# Minibinder design against a Flavobacteriaceae PpiC domain-containing protein

The binder covers a surface of loops, strands and helices on a PpiC domain-containing protein from Flavobacteriaceae, where hydrophobic side chains lie among polar and charged ones. All structures and effects described here come from computational prediction, and none has been confirmed by experiment.

Target sequence: MNKFYFTLLFVLFCIPLNAQRNLFNQRYDEISKDFNIDGNELKVYQNQGKLIIFNEEKHKTKLAKKLLKSRRGKTRTIKRAYYNLEYEVIGKEKIPHYRVRYIFIDKNKFETNEAFNAYLKKIRSLLDDVTFKSIAMQYSMDYQQNVGGDSGWFKQGKTHSEFFKKATASNKLADEIFEFEVPEINAYYFVKKTHSKQDIKEVLVVETKVKK

Starting binder, a 68-residue design with three helices: DDDDDDEEMRELEEKAEAFFAAMIAELKKQGKPPKAIAAIKARIAIQFDFPSSKQNIRNAMQYYARLR

The predicted pose of the binder on its target:
Amino acid sequence: MNKFYFTLLFVLFCIPLNAQRNLFNQRYDEISKDFNIDGNELKVYQNQGKLIIFNEEKHKTKLAKKLLKSRRGKTRTIKRAYYNLEYEVIGKEKIPHYRVRYIFIDKNKFETNEAFNAYLKKIRSLLDDVTFKSIAMQYSMDYQQNVGGDSGWFKQGKTHSEFFKKATASNKLADEIFEFEVPEINAYYFVKKTHSKQDIKEVLVVETKVKK
Amino acid sequence: DDDDDDEEMRELEEKAEAFFAAMIAELKKQGKPPKAIAAIKARIAIQFDFPSSKQNIRNAMQYYARLR
Repeated sequence: MNKFYFTLLFVLFCIPLNAQRNLFNQRYDEISKDFNIDGNELKVYQNQGKLIIFNEEKHKTKLAKKLLKSRRGKTRTIKRAYYNLEYEVIGKEKIPHYRVRYIFIDKNKFETNEAFNAYLKKIRSLLDDVTFKSIAMQYSMDYQQNVGGDSGWFKQGKTHSEFFKKATASNKLADEIFEFEVPEINAYYFVKKTHSKQDIKEVLVVETKVKK
Repeated sequence: DDDDDDEEMRELEEKAEAFFAAMIAELKKQGKPPKAIAAIKARIAIQFDFPSSKQNIRNAMQYYARLR
């Protein structure tokens, strides 16, 4: 391998970690945008402790409710045997969230287009006589089938971008069922608009361990 | 206690993230197509936006473990 290309590859691997995507957390730049926090300031907090986002629809514990009601700069302390856990609210915003039911179909599961089209035709034939929830439980190809395709509340940046754009299209009526493909991930979706958009409160906190 | 449930939930979320990151890394090592990996990531992300439940997180890890 040419030494020049090896050096260039090494430099590319040194791109800042704040661009990395966490499966549970948003990307660093997305957090900065959502909470209107300067990127350098956010990095300081990240170096101090663990960044956690509480969402008023997802996190229903006593601690989460207290933090969601707190102003920026407020701290809460949880005592432990050998240390205290301190939570400081560093951001608070209402962020648009969406919720649908969906049927995910992985086109890679089909050997032929004819088999794939037959699967779609089967689903379409059921839409008038069977609830969308029941169809999703039987025909969807991801874990959300176990809850009838209920997506839960999601925001921009938490799903594939083309899925987000198409699933949350503003021209869909309440309870409308629509279909689309996401070719980049070889996916086909049936979606039912089960919920209106809702601005949901989120708080960004930093958790630190403090010796007693 | 309610505060203990929050700590258990955060610990479980950390374990799940590590599990799914390792699964994604293994799929890349096996040479799986980027489209297949992106589809799995999209499915996992939706799962963790559902109203919080420790059992849902455990069930998701178990479900995807069977796909490996």

Each variant edits the current lead, meaning the best binder so far. At first this is the starting design, which has no reliable placement on the target.

1. Phenylalanine 50 to lysine, in the binder loop after helix 2, seems to diminish predicted affinity. A flexible, charged side chain replaces an aromatic ring, but neither design is placed reliably enough for contacts to explain the loss. The edit is dropped.

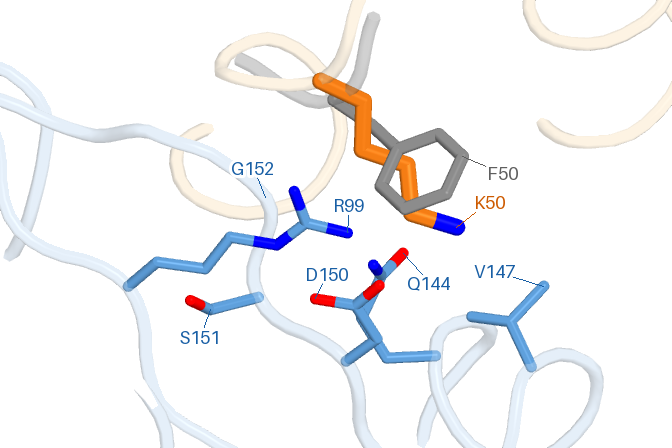
Phenylalanine 50 (gray) to lysine (orange), with target residues in blue, including Gln144, Ser151 and Gly152. Only one of the repeated predictions is pictured each time, with dashes for its possible hydrogen bonds; the text follows the consensus of the predictions, so the two can differ.

2. With glutamate 7 to aspartate in helix 1 and alanine 39 to arginine in helix 2, the modelled complex seems more loosely bound. The binder's position remains uncertain, and the effect of the shorter acid cannot be separated from that of the added positive charge. Neither edit is kept.

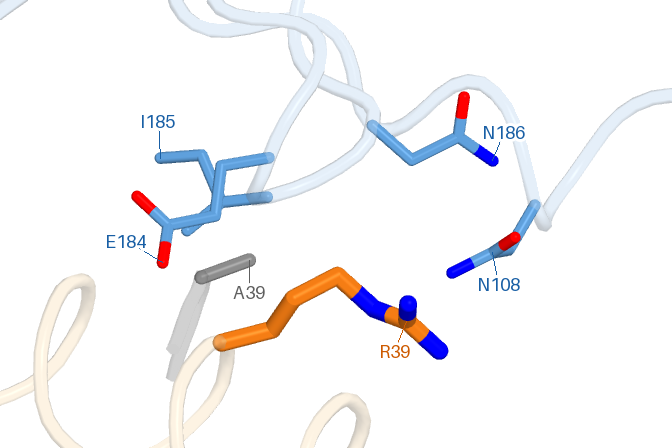
Alanine 39 to arginine, with target Asn108, Glu184, Ile185 and Asn186.

3. Under glutamate 17 to aspartate, phenylalanine 20 to histidine, proline 51 to histidine and tyrosine 63 to arginine, predicted binding is impaired. The edits span helix 1, the loop and helix 3, and there are no dependable contacts to single out a cause. All four are dropped.

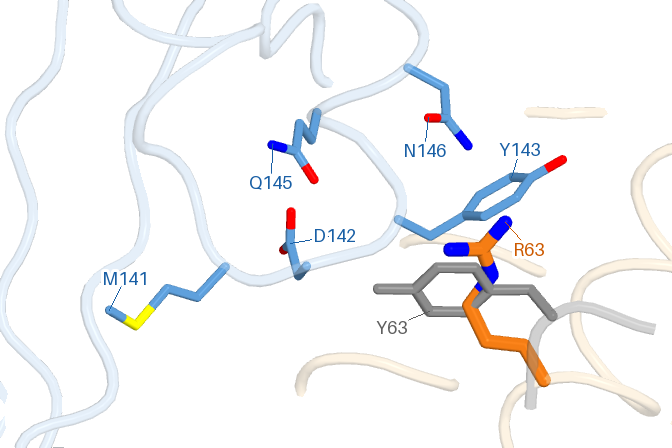
Tyrosine 63 to arginine, with target Met141, Asp142 and Tyr143.

4. Alanine 21 to serine seems to leave predicted affinity about intact. Adding a hydroxyl to helix 1 does not resolve where the binder sits, and the starting design remains the current lead.

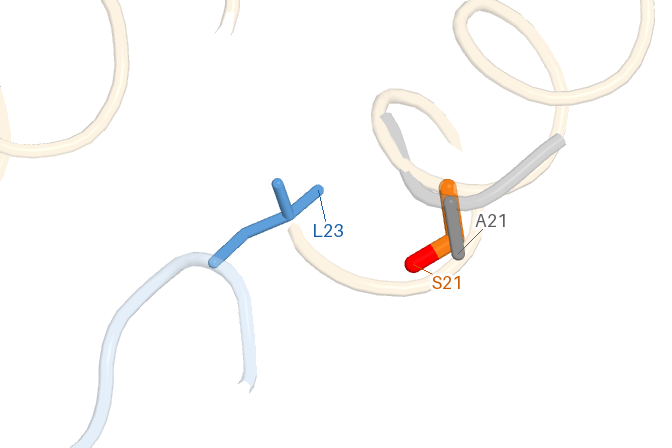
Alanine 21 to serine, with target Leu23.

5. With aspartate 49 to serine, at the end of helix 2, the modelled complex seems more tightly bound. The binder now takes a definite position, with Ser49 resting against target Lys158 and Thr159. A small neutral side chain may be easier to bury than a carboxylate, though there are no reliable earlier contacts for comparison. This variant becomes the current lead.

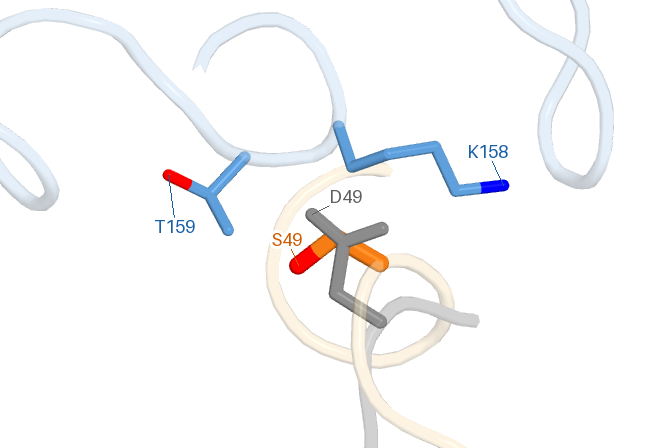
Aspartate 49 to serine, with the binders superimposed beside target Lys158 and Thr159.

6. Under alanine 38 to lysine, alanine 39 to methionine, asparagine 56 to glycine and alanine 60 to leucine, predicted binding is improved. In helix 2, Lys38 forms a salt bridge with target Glu184 where alanine had no stable partner, and Met39 keeps the contact with target Ile185. In helix 3, Gly56 gives up target Tyr143, while Leu60 meets that ring with a larger hydrophobic group than before. The binder also shifts: its Arg43 gains packing against target Ile185 and a hydrogen bond to the backbone of target Asn186, its Phe50 reaches target Gln144, and its Pro51 leaves target Gly152. No single edit can take the credit, and all four carry forward.

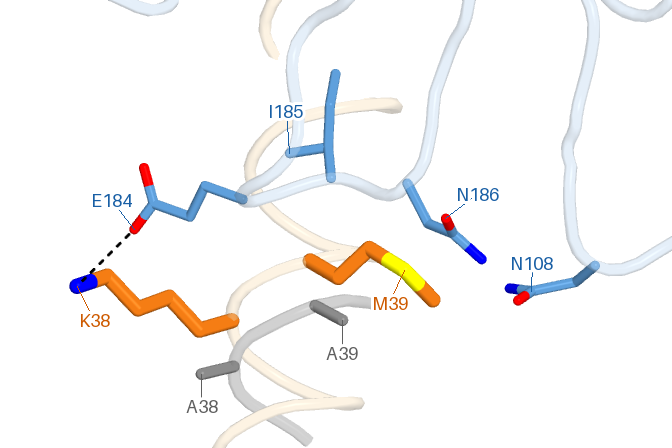
Alanine 38 to lysine and alanine 39 to methionine, with target Glu184, Ile185 and Asn186.

7. Serine 52 to glutamine, in the loop, seems to enhance predicted affinity. Serine lies against target Lys58, whereas glutamine hydrogen bonds to target Gln144, so the longer amide probably supplies useful reach. Binder Pro51 regains target Gly152, although binder Arg43 loses its bond to the backbone of target Asn186. The edit joins the current lead.

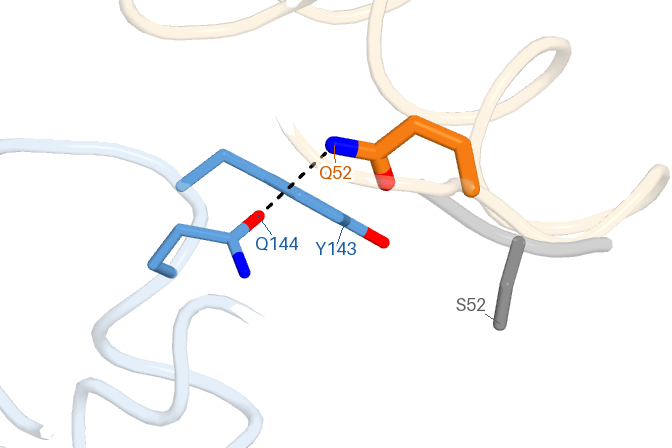
Serine 52 to glutamine, with the binders superimposed beside target Tyr143 and Gln144.

8. With glutamate 13 to tyrosine and tyrosine 63 to isoleucine, the modelled complex seems more tightly bound. In helix 1, position 13 gives up a salt bridge to target Lys58 and now meets target Phe24 with an aromatic ring. In helix 3, Ile63 sits against target Tyr143, where tyrosine only grazed target Met141. Binder Asp6, Glu17 and Phe20 gain contacts with target His59, Asn25 and Phe24 respectively, while binder Glu17 and Ile57 lose packing against target Leu23 and Phe24. Better hydrophobic cover of the two target rings may explain the gain, but the edits are not tested apart. Both are kept.

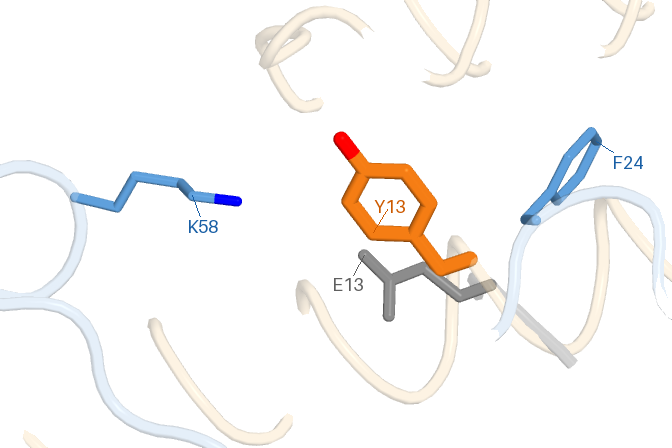
Glutamate 13 to tyrosine, with target Phe24 and Lys58.

9. Predicted binding under arginine 10 to lysine, in helix 1, is severely impaired. Both side chains form a salt bridge with target Glu207 and sit near the like charge of target Lys50, but only arginine lies against target Ile52. Binder Asp3 and Glu17 also lose hydrogen bonds to the target backbone, and binder Asp6 leaves target His59. A new contact between binder Ile46 and target Ile185 does not compensate. Arginine's length and flat guanidinium group appear to matter beyond its charge, and it stays.

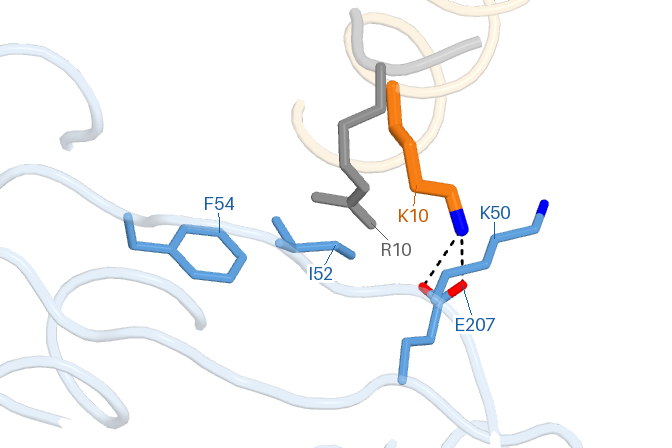
Arginine 10 to lysine, with target Lys50, Ile52, Phe54 and Glu207.

10. Isoleucine 63 to phenylalanine seems to diminish predicted affinity. The ring loses isoleucine's contact with target Tyr143 and only brushes target Met141, much as tyrosine did. The hydrogen bond from binder Gln47 to target Gln144 also disappears. A compact, branched side chain may fit this part of helix 3 better, and the current lead keeps Ile63.

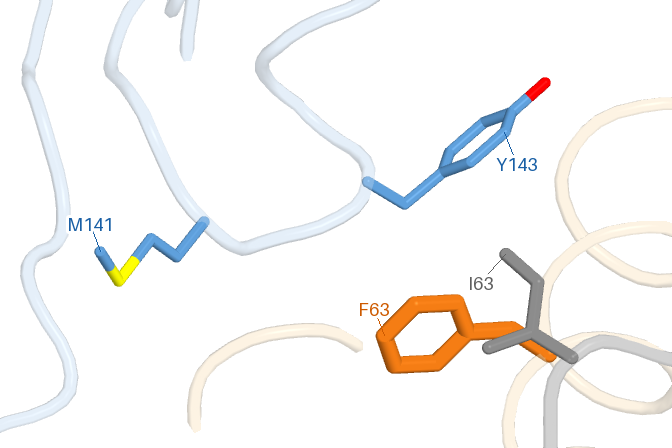
Isoleucine 63 to phenylalanine, with target Met141 and Tyr143.

11. With alanine 42 to asparagine, in helix 2, the modelled complex seems far more loosely bound. Alanine makes only glancing contact with target His160 and Ile185, yet after the edit the binder can no longer be placed reliably. The site may tolerate little bulk, or asparagine may support the helix less well. The edit is dropped.

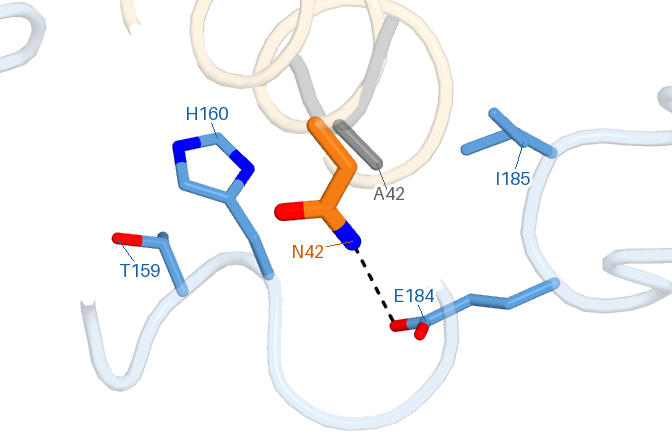
Alanine 42 to asparagine, with target His160, Glu184 and Ile185.

12. Predicted binding under lysine 41 to proline is greatly impaired. Lys41 rests against target Leu23, while the variant has no dependable position. Proline lacks the backbone hydrogen needed for helical hydrogen bonding, so it probably distorts helix 2. The current lead is unchanged.

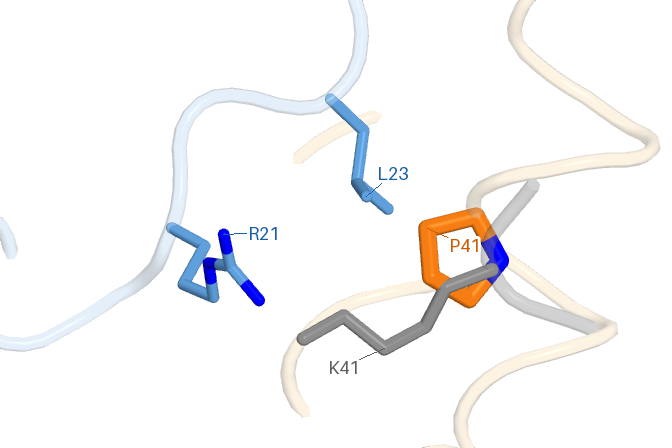
Lysine 41 to proline, with the binders superimposed beside target Arg21 and Leu23.

13. Alanine 42 to asparagine together with alanine 45 to lysine, both in helix 2, seems to diminish predicted affinity sharply. Here Asn42 fits against target His160 and Ile185 and hydrogen bonds to target Glu184. Lys45 skims target Leu23, as alanine does, along with target Lys158 and Thr159. Farther away, binder Asp2 and Asp3 lose target Lys62, and binder Asp6 loses target His59. Added bulk on helix 2 may unseat the start of helix 1, outweighing the local gains. Neither edit is kept.

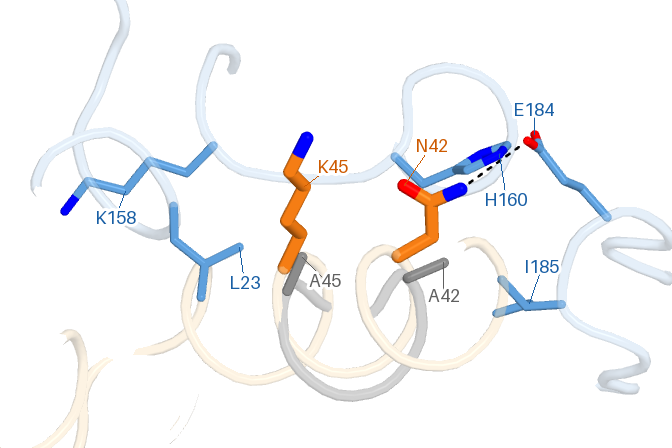
Alanine 42 to asparagine and alanine 45 to lysine, with target Leu23, His160, Glu184 and Ile185.

14. With isoleucine 63 to tryptophan, the modelled complex seems more loosely bound. Tryptophan keeps the contact with target Tyr143 and adds target Asp142, but binder Gln47 again loses its hydrogen bond to target Gln144. Reaching the target tyrosine is apparently not enough, and the large ring may disturb the surrounding fit. Ile63 stays.

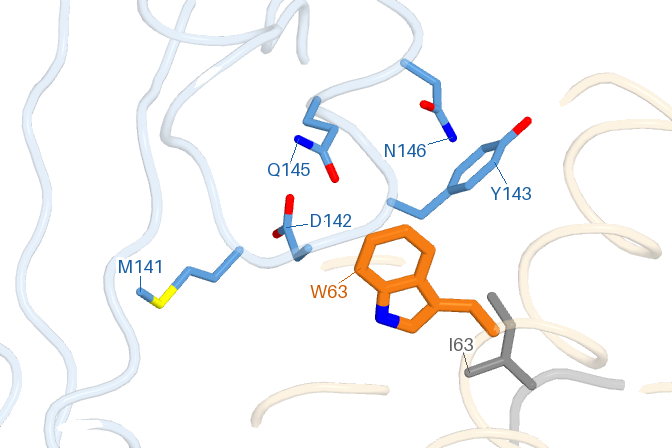
Isoleucine 63 to tryptophan, with target Met141, Asp142 and Tyr143.

15. Under alanine 45 to lysine and isoleucine 63 to phenylalanine, predicted binding is impaired. Position 45 trades a faint contact with target Leu23 for packing against target Thr159, while Phe63 has no lasting partner. Binder Glu17 and Gln47 lose hydrogen bonds to target Asn25 and Gln144 respectively. Phe63 is already unfavorable alone, so the effect of Lys45 remains unclear. Both edits are dropped.

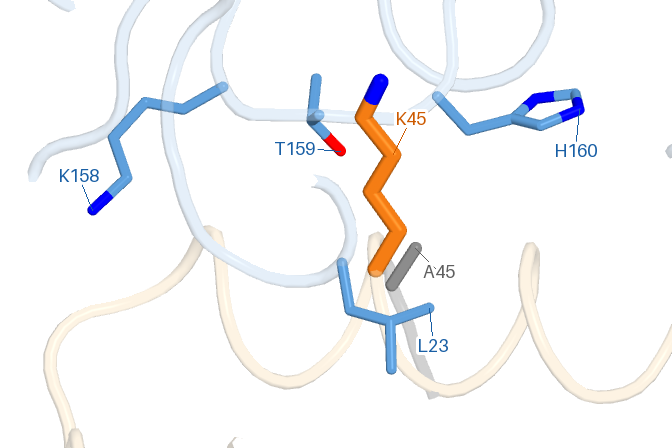
Alanine 45 to lysine, with target Leu23, Lys158, Thr159 and His160.

The best design overall is variant 8, which carries Tyr13, Lys38, Met39, Ser49, Gln52, Gly56, Leu60 and Ile63. Its interface is modelled with confidence, and its predicted binding is far better than that of the starting design.

Final binder: DDDDDDEEMRELYEKAEAFFAAMIAELKKQGKPPKAIKMIKARIAIQFSFPQSKQGIRNLMQIYARLR

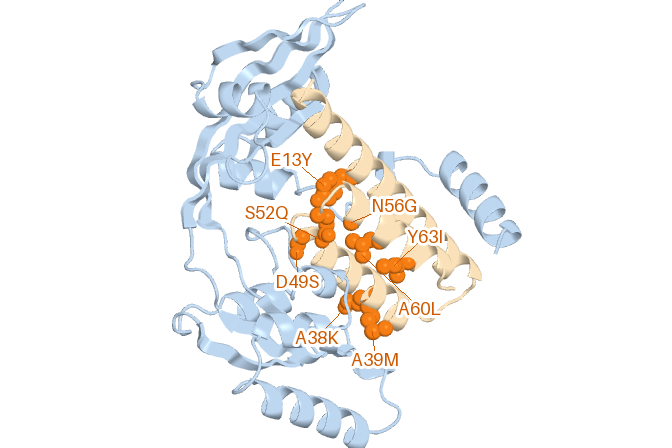
The final complex, with the target pale blue, the binder pale orange and side chains that differ from the start as orange spheres.

On binder helix 1, the predictions favor acidic residues near the start, which hydrogen bond to target Thr61 through Leu63 and pair with target Arg80. They favor arginine at position 10, spanning target Ile52 and Glu207, and a hydrophobic cluster around target Phe24 that includes binder Tyr13, Phe20, Ile44 and Phe48. On helix 2, the favored design sets positive Lys38 and Arg43 against target Glu184 and Asp106, with Met39 covering target Ile185.

Around the binder loop, the predictions favor a small neutral residue at 49, an aromatic ring at 50 among target Tyr102, Phe154 and Phe163, and glutamines at 47 and 52 to hydrogen bond with target Gln144. On helix 3, the favored design covers target Tyr143 with aliphatic side chains at 60 and 63. The predictions disfavor lysine at binder position 10 or 50, proline at 41, asparagine in place of the small alanine at 42, and aromatic rings at 63, even where such an edit adds local contacts.